The binder covers a largely helical patch of a STAS domain-containing protein from a Nitrospinota bacterium, where hydrophobic side chains lie beside acidic ones and a neighbouring loop offers exposed backbone.

Target sequence: MRIEIKKTGNVTVVELFGNIKTSDDYGLFKDTVDEMLKTGAINIILNCKEVHFINSSGLGRLILASKRVKENGGALKVTNLSDELMELFTFTMLDTKIQIYETEEEALKSFE

The binder is a nanobody, starting as: QVQLQESGGGLVEAGGSLRLSCLGSGLAFRLNLMGWFRQAPGKEREFVASIFRKSGNTNYADSVKGRFTISRDNAKNTVYLQMSSLKPEDTAVYYCAGKRGRGPIVWGQGTQVTVSS

Computed backbone of the complex, before any changes:
Amino acid sequence: MRIEIKKTGNVTVVELFGNIKTSDDYGLFKDTVDEMLKTGAINIILNCKEVHFINSSGLGRLILASKRVKENGGALKVTNLSDELMELFTFTMLDTKIQIYETEEEALKSFE
Amino acid sequence: QVQLQESGGGLVEAGGSLRLSCLGSGLAFRLNLMGWFRQAPGKEREFVASIFRKSGNTNYADSVKGRFTISRDNAKNTVYLQMSSLKPEDTAVYYCAGKRGRGPIVWGQGTQVTVSS
């Protein structure tokens, strides 16, 4: 998995590339979230346009990250899910725990 | 119409095995994500396992990883849950479920699995 970060105002956009399915993927994701929280970046968008697969452990890591961000007074929001990932999120009820937007633009507006 | 019919539940001793089947009928072949949930007495329904019809990708709840295997037979429009190393904590009504896109989850009627100690 590869991660790119960009800032837009007070929002940090995290672009994820590839899969979230290995211990290395989980470690990279955790370290990225930890660093953002340490530097005060608490309004976070995960752009999943280039994410192909997330396993159950990866989904658990997303929930944990969302909870940690909320505990720090912010929000972690997800965008650009593929049709398969959207099915998985709604099937497992992650959409009740994590705010999902169709596009990055919509998610950016939600922080305004 | 989309209908899901579970079978294969029953009484089994701890450490034993069962194989659940979920037969889809009508337009059930259009469901892309298929899976199993379970509900123990006095608890909320919880996710167990899922499989995508198209990609074959699977997901499991942590509590069943390494003991349960989900599989599919697309020609028969059937999804299976092979349950091994069963524990009394696995006692529940097991529900087959399916989803297509943003549509609602389609539920089966459930099959009882009882694991005796």
């Amino acid at each position: 998995m590869r991660i790119e970060i960009k800032k837009t105002g007070n929002v940090t956009v995290v672009e994820l590339f590839g899969n979230i399915k290995t211990s290395d993927d989980y470690g990279l994701f955790k370290d990225t979230v930890d660093e953002m929280l340490k530097t005060g970046a608490i309004n976070i968008i995960l752009n999943c346009k280039e994410v192909h697969f997330i396993n159950s452990s990866g989904l658990g890591r997303l929930i944990l990250a969302s909870k940690r961000v909320k505990e720090n007074g912010g929000a972690l929001k997800v965008t650009n899910l593929s049709d398969e990932l959207m099915e998985l999120f709604t099937f497992t009820m992650l959409d009740t725990k994590i705010q999902i937007y169709e596009t990055e633009e919509e998610a950016l507006k939600s922080f305004e | 119409q989309v209908q899901l019919q579970e079978s294969g539940g029953g009484l089994v001793e701890a450490g034993g095995s069962l194989r659940l089947s979920c037969l889809g009928s009508g337009l059930a072949f259009r469901l892309n994500l298929m899976g199993w949930f379970r509900q123990a007495p006095g608890k909320e329904r919880e996710f167990v396992a899922s499989i995508f019809r198209k990609s074959g990708n699977t997901n499991y709840a942590d509590s069943v990883k390494g003991r349960f295997t989900i599989s599919r037979d697309n020609a028969k429009n059937t999804v299976y849950l092979q349950m091994s190393s069963l524990k009394p904590e696995d006692t529940a009504v097991y529900y087959c479920a399916g989803k297509r896109g943003r549509g609602p989850i389609v539920w089966g009627q459930g099959t009882q699995v009882t694991v005796s100690s």

All structures and binding outcomes here are computational estimates, and none has been measured. Numbering runs sequentially along each chain, not by an antibody scheme.

At the start, binder Leu33, Phe37, Phe47, Ser50, Ala97, Lys99 and Ile105 surround target Phe91. Binder Asn32 and Gly101 hydrogen-bond to target Glu87, while CDR2 reaches target Phe53, Asn55 and Ser56. Each variant is a change to the binder, built on the running best and compared with it.

## Serine at 52

What happens with serine in place of Phe52, in CDR2?

Prediction: Stability is about unchanged, and the starting design remains the running best. The ring's contact with target Glu84 disappears, while binder Lys99 and Arg102 pick up target Glu87 and Met86, respectively, perhaps compensating.

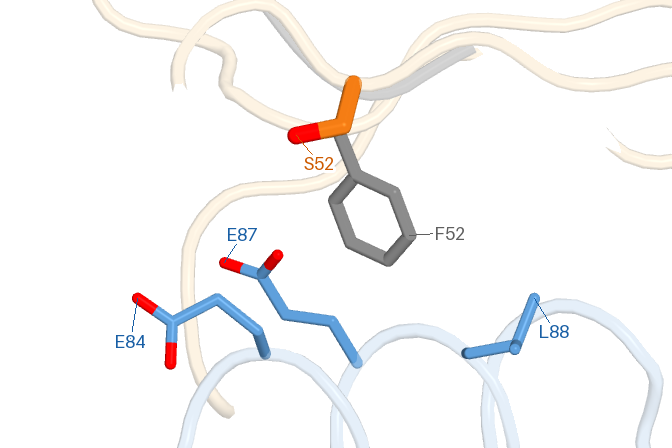
Serine in place of Phe52 near target Glu84, Glu87 and Leu88, with the old side chain gray, the new one orange and target residues blue. Throughout, dashed lines are the polar contacts of just the one model drawn; some don't hold up in repeat predictions, and the text doesn't count them.

## Valine at 52, tyrosine at 101

What about valine in place of Phe52, together with tyrosine in place of Gly101 in CDR3?

Prediction: The pair is predicted to destabilize the complex and is dropped. Previously, Phe52 met target Glu84 and the Gly101 backbone bonded to target Glu87. The variant cannot be placed reliably, so its contacts are unknown and neither substitution can be singled out.

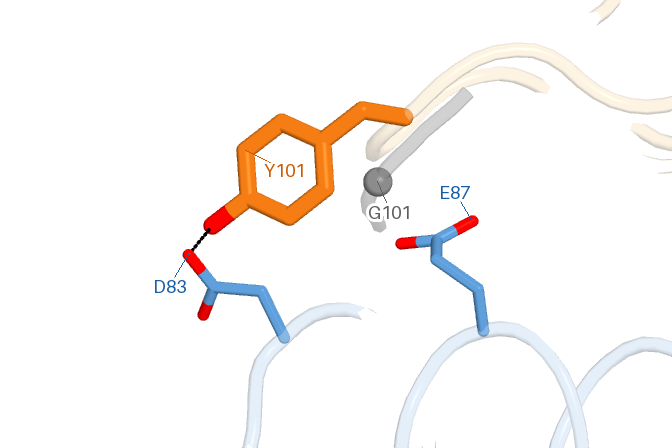
Tyrosine in place of Gly101, with target Asp83 and Glu87.

## Tyrosine at 59

How does CDR2 respond to tyrosine in place of Asn59?

Prediction: This substitution is predicted to stabilize the complex, giving a new running best. Asparagine touched target Asn55 and Ser56 and bonded to the Ser56 backbone. Tyrosine bonds to the backbone of target Ile54 and lies against Phe53, Asn55, Leu59 and Leu88. A ring that covers hydrophobic surface while offering a hydroxyl plausibly outweighs the packing lost at binder Asn32, Leu33 and Lys99.

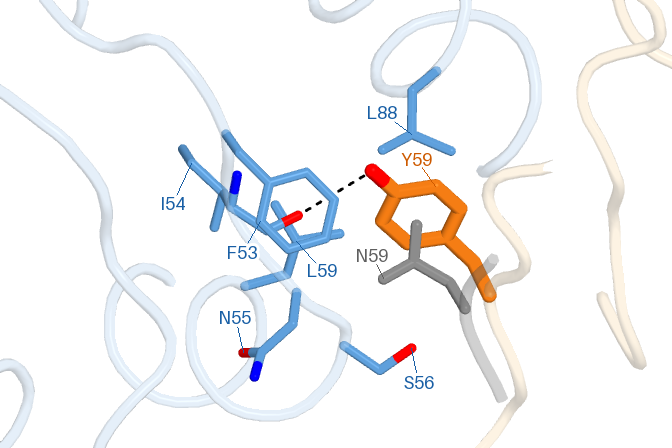
Tyrosine in place of Asn59, with target Phe53, Ile54, Asn55, Ser56, Leu59 and Leu88.

## Proline at 98

What follows from proline in place of Gly98, in CDR3?

Prediction: Strong destabilization is expected, so glycine stays. Gly98 only grazes target Phe91, and the proline variant has no dependable binding arrangement. Proline restricts the backbone and removes its amide hydrogen, which may disturb the loop's shape.

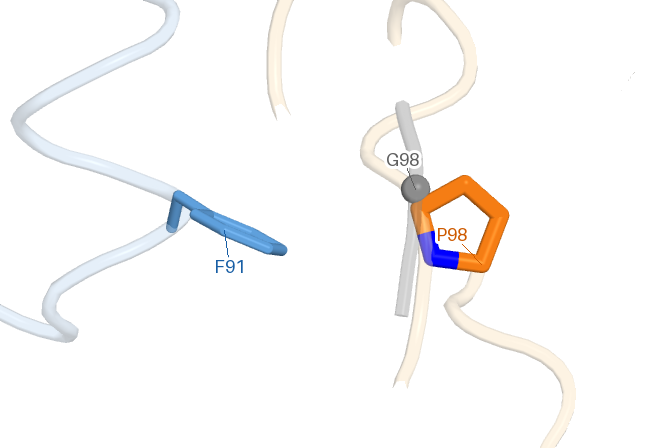
Proline in place of Gly98, with target Phe91.

## Tryptophan at 50

And tryptophan in place of Ser50, in CDR2?

Prediction: It is predicted to destabilize the complex greatly and is discarded. Serine sits against target Phe91, already surrounded by binder side chains. There may be no room for an indole, although the variant's modelled position is too uncertain to show this.

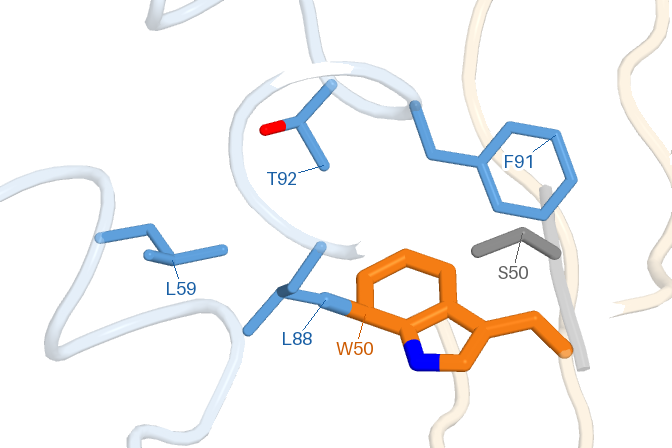
Tryptophan in place of Ser50, with target Leu59, Leu88, Phe91 and Thr92.

## Arginine at 33

What does arginine in place of Leu33 do in CDR1?

Prediction: The modelled complex is destabilized, and leucine stays. Leucine touched target Glu87 and Phe91; arginine touches Leu88 and Phe91 and bonds to the Glu84 backbone. Binder Phe52 loses target Leu88. Arginine forms no salt bridge, so placing its charge in hydrophobic surroundings may cost more than the hydrogen bond repays.

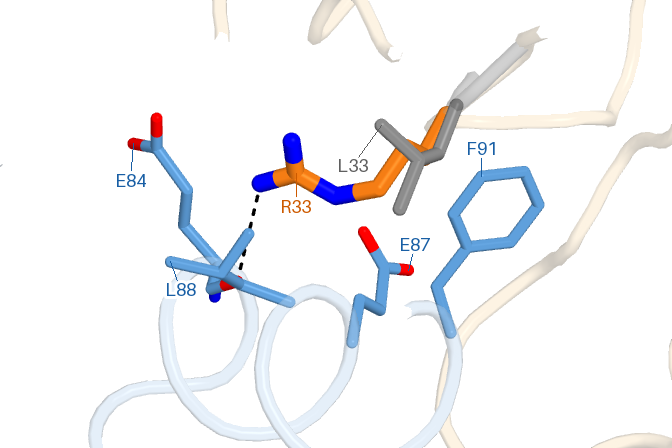
Arginine in place of Leu33, with target Glu84, Glu87, Leu88 and Phe91.

## Aspartate at 32, leucine at 52

How does aspartate in place of Asn32, in CDR1, fare alongside leucine in place of Phe52?

Prediction: Together they are predicted to destabilize the complex, and neither is kept. A hydrogen bond to target Glu87 gives way to a negative charge beside that glutamate. Leucine retains target Glu84 but loses the ring's contacts with Glu87 and Leu88. Repulsion is a plausible cause, though the two effects are not separated.

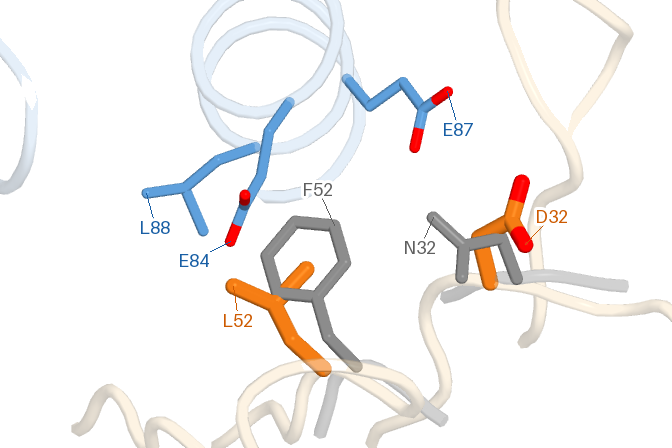
Aspartate in place of Asn32 and leucine in place of Phe52, with target Glu84, Glu87 and Leu88.

## Glutamine at 32, glycine at 50

What of glutamine in place of Asn32, with glycine in place of Ser50?

Prediction: Computed stability is much the same, so the running best stands. Glutamine only brushes target Glu87, losing the hydrogen bond, and glycine scarcely reaches target Phe91. Either these contacts matter little or opposing effects cancel.

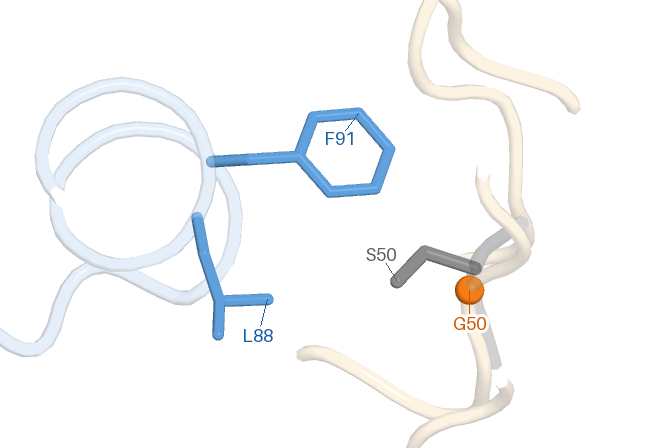
Glycine in place of Ser50, with target Leu88 and Phe91.

## Phenylalanine at 33

Where does phenylalanine in place of Leu33 lead?

Prediction: It is predicted to destabilize the complex severely and is set aside. The ring keeps target Glu87 and Phe91 and adds Leu88. However, binder Phe52 loses that same leucine, and binder Tyr59 loses its bond to target Ile54. Extra bulk here may shift other parts of the interface.

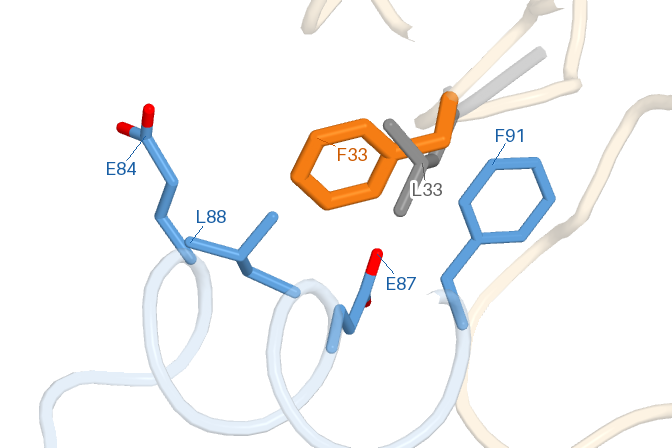
Phenylalanine in place of Leu33, with target Glu84, Glu87, Leu88 and Phe91.

## Histidine at 57

What comes of histidine in place of Asn57, in CDR2?

Prediction: Histidine is expected to stabilize the complex and joins Tyr59 in the running best. It retains contact with target Phe53, although binder positions 55 and 57 both lose hydrogen bonds to target Glu84. Binder Asn32, Phe37 and Tyr59 gain packing against target Glu87, Met93 and Ser56, respectively. An imidazole ring may suit the aromatic neighbour better than an amide does.

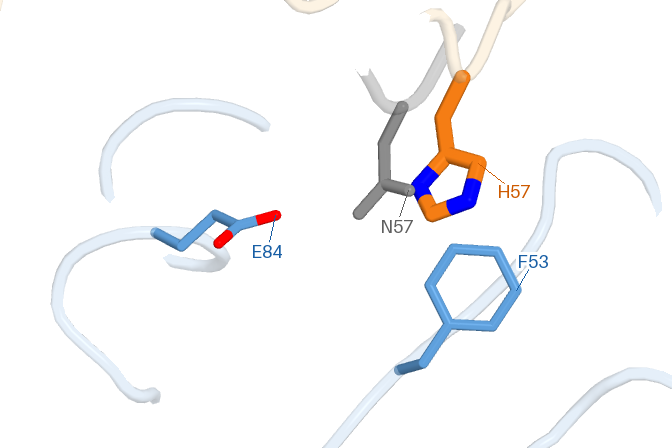
Histidine in place of Asn57, with target Phe53 and Glu84.

## Isoleucine at 33, glycine at 50

How do isoleucine in place of Leu33 and glycine in place of Ser50 fare together?

Prediction: The pair is predicted to stabilize the complex, and both are carried forward. Isoleucine keeps target Phe91 but loses Glu87 in this model, and glycine gives up most of serine's contact with that ring. Binder Tyr59 gains packing against target Ile54, and binder Lys99 against target Thr90. The surfaces may settle together better, but neither substitution is tested alone.

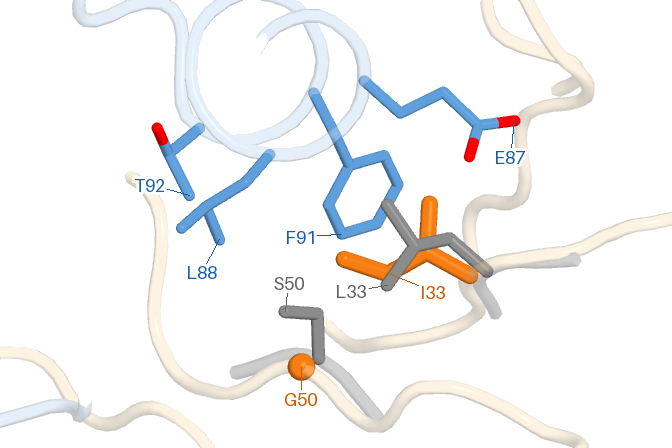
Isoleucine in place of Leu33 and glycine in place of Ser50, with target Glu87, Leu88, Phe91 and Thr92.

## Serine at 32, asparagine at 59

What happens with serine in place of Asn32 and asparagine in place of Tyr59?

Prediction: A large destabilization is computed, and the running best stands. Serine still bonds to target Glu87. Asparagine trades the backbone bond at target Ile54 for one at Ser56 and keeps packing only against Leu88. New bonds from binder Ser55 and His57 to target Glu84 do not rescue the variant. The missing ring is the likelier cause, though serine may contribute.

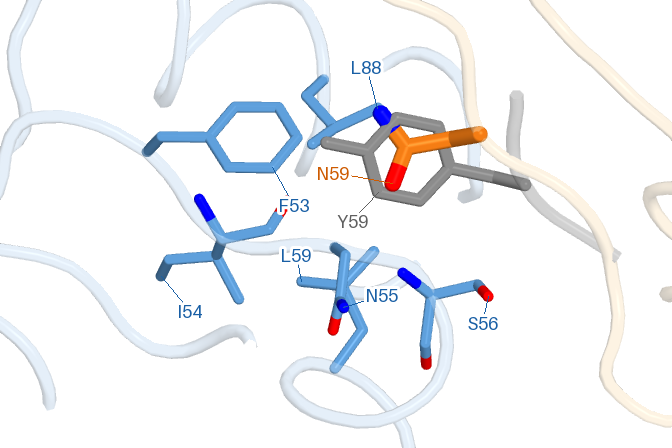
Asparagine in place of Tyr59, with target Ile54, Asn55, Ser56, Leu59 and Leu88.

## Valine at 52

What does valine in place of Phe52 do by itself?

Prediction: It is predicted to stabilize the complex and enters the running best. Phenylalanine touched target Glu84 and Leu88, whereas valine has no lasting contact with the target. Binder Lys99 gains target Glu87, but it also did so with serine at 52, which was neutral in the starting design. The contacts do not explain the gain.

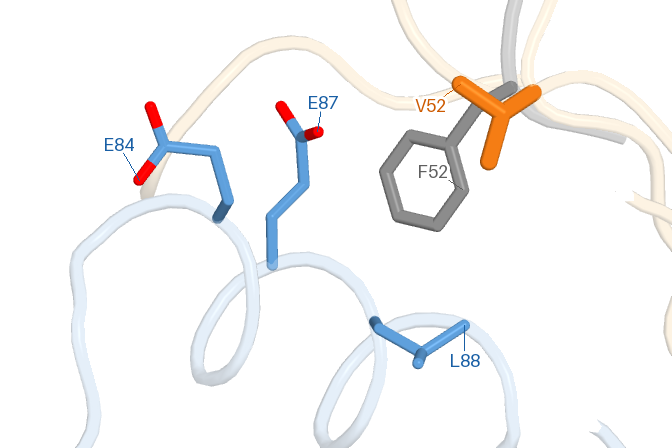
Valine in place of Phe52, with target Glu84, Glu87 and Leu88.

## Phenylalanine at 52, asparagine at 59

What about phenylalanine in place of Val52, with asparagine in place of Tyr59?

Prediction: The modelled complex is sharply destabilized, and both substitutions are dropped. Phenylalanine meets target Glu84, Glu87 and Leu88. Asparagine again moves the backbone bond from target Ile54 to Ser56 and loses packing against Asn55, Ser56 and Leu59. Both variants that remove Tyr59 fare far worse, which supports its importance, although this one also undoes the favorable valine.

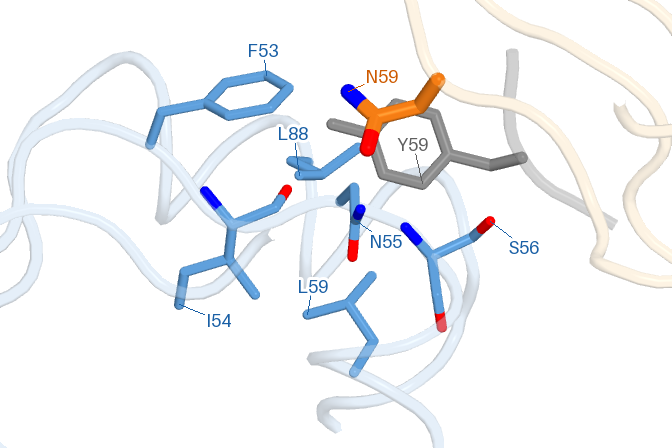
Asparagine in place of Tyr59, with target Phe53, Ile54, Asn55, Ser56, Leu59 and Leu88.

## Methionine at 33, proline at 98

What results from methionine in place of Ile33, with proline in place of Gly98?

Prediction: These are predicted to destabilize the complex and are not kept. Methionine adds target Leu88 to isoleucine's contacts with Glu87 and Phe91, while proline, like glycine, only skims Phe91. Binder Ala97 and Ile105 both lose that ring, suggesting that one or both substitutions loosen the fit of CDR3.

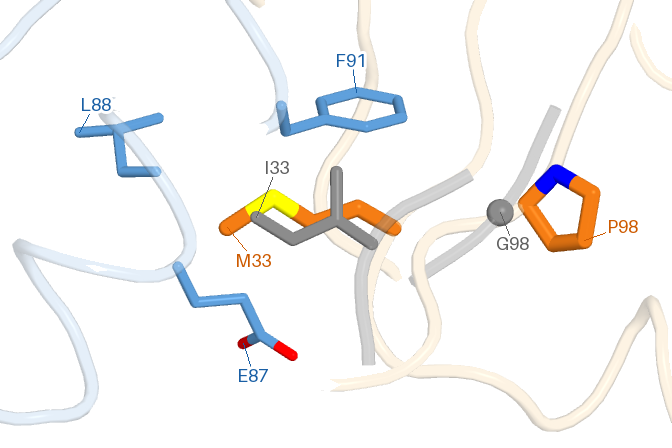
Methionine in place of Ile33 and proline in place of Gly98, with target Glu87, Leu88 and Phe91.

## Threonine at 98

How does threonine in place of Gly98 compare?

Prediction: Threonine is expected to destabilize the complex, so glycine stays. Both residues have only marginal contact with target Phe91, and no other contact changes to explain the result. A need for glycine's small size or backbone freedom would fit this variant and both proline variants.

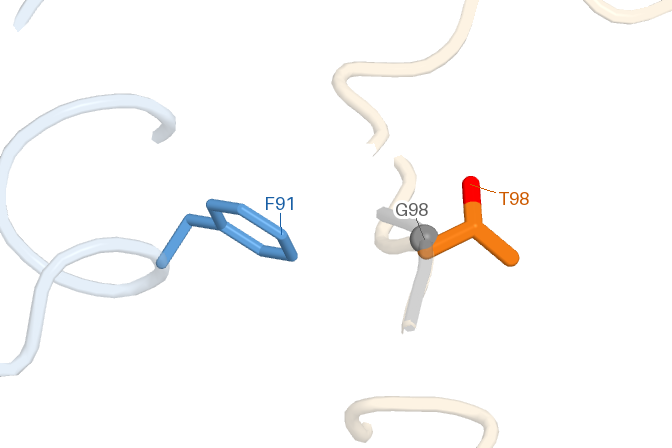
Threonine in place of Gly98, with target Phe91.

## What the target favors

The overall best carries isoleucine in place of Leu33, glycine in place of Ser50, valine in place of Phe52, histidine in place of Asn57 and tyrosine in place of Asn59. Its complex is confidently modelled and predicted to be far more stable than the starting one.

Its sequence: QVQLQESGGGLVEAGGSLRLSCLGSGLAFRLNIMGWFRQAPGKEREFVAGIVRKSGHTYYADSVKGRFTISRDNAKNTVYLQMSSLKPEDTAVYYCAGKRGRGPIVWGQGTQVTVSS

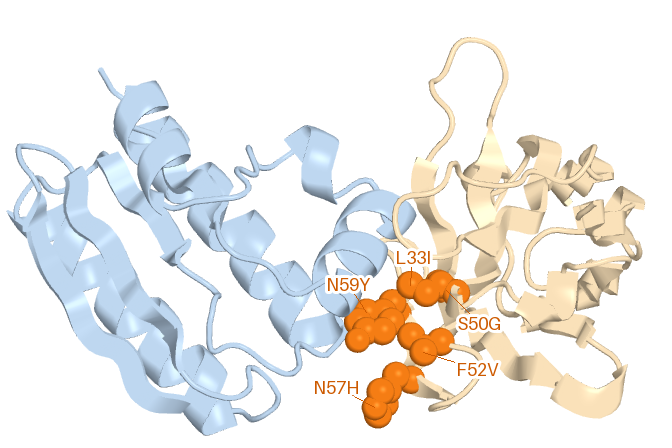
The whole final complex, with the target pale blue, the binder pale orange and side chains that differ from the start as orange spheres.

The predictions favor a largely hydrophobic enclosure for target Phe91, built from binder Ile33, Phe37, Phe47, Ala97, Lys99 and Ile105, with glycine at 50 and 98. Along the target's loop, they favor rings: binder Tyr59 bonds to the target Ile54 backbone while covering Leu59 and Leu88, and binder His57 meets target Phe53. At binder position 52, valine is preferred to phenylalanine despite touching less.

Polar links persist from the start: binder Asn32 and the Gly101 backbone to target Glu87, the binder Tyr60 backbone to target Ser56, and a salt bridge from binder Arg102 to target Glu102. No variant isolates their individual worth.

On the binder, the predictions argue against arginine or phenylalanine at 33, tryptophan at 50, proline or threonine at 98, and losing the ring at 59. Aspartate at 32, methionine at 33 and tyrosine at 101 are also suspect, though each appears only alongside another substitution.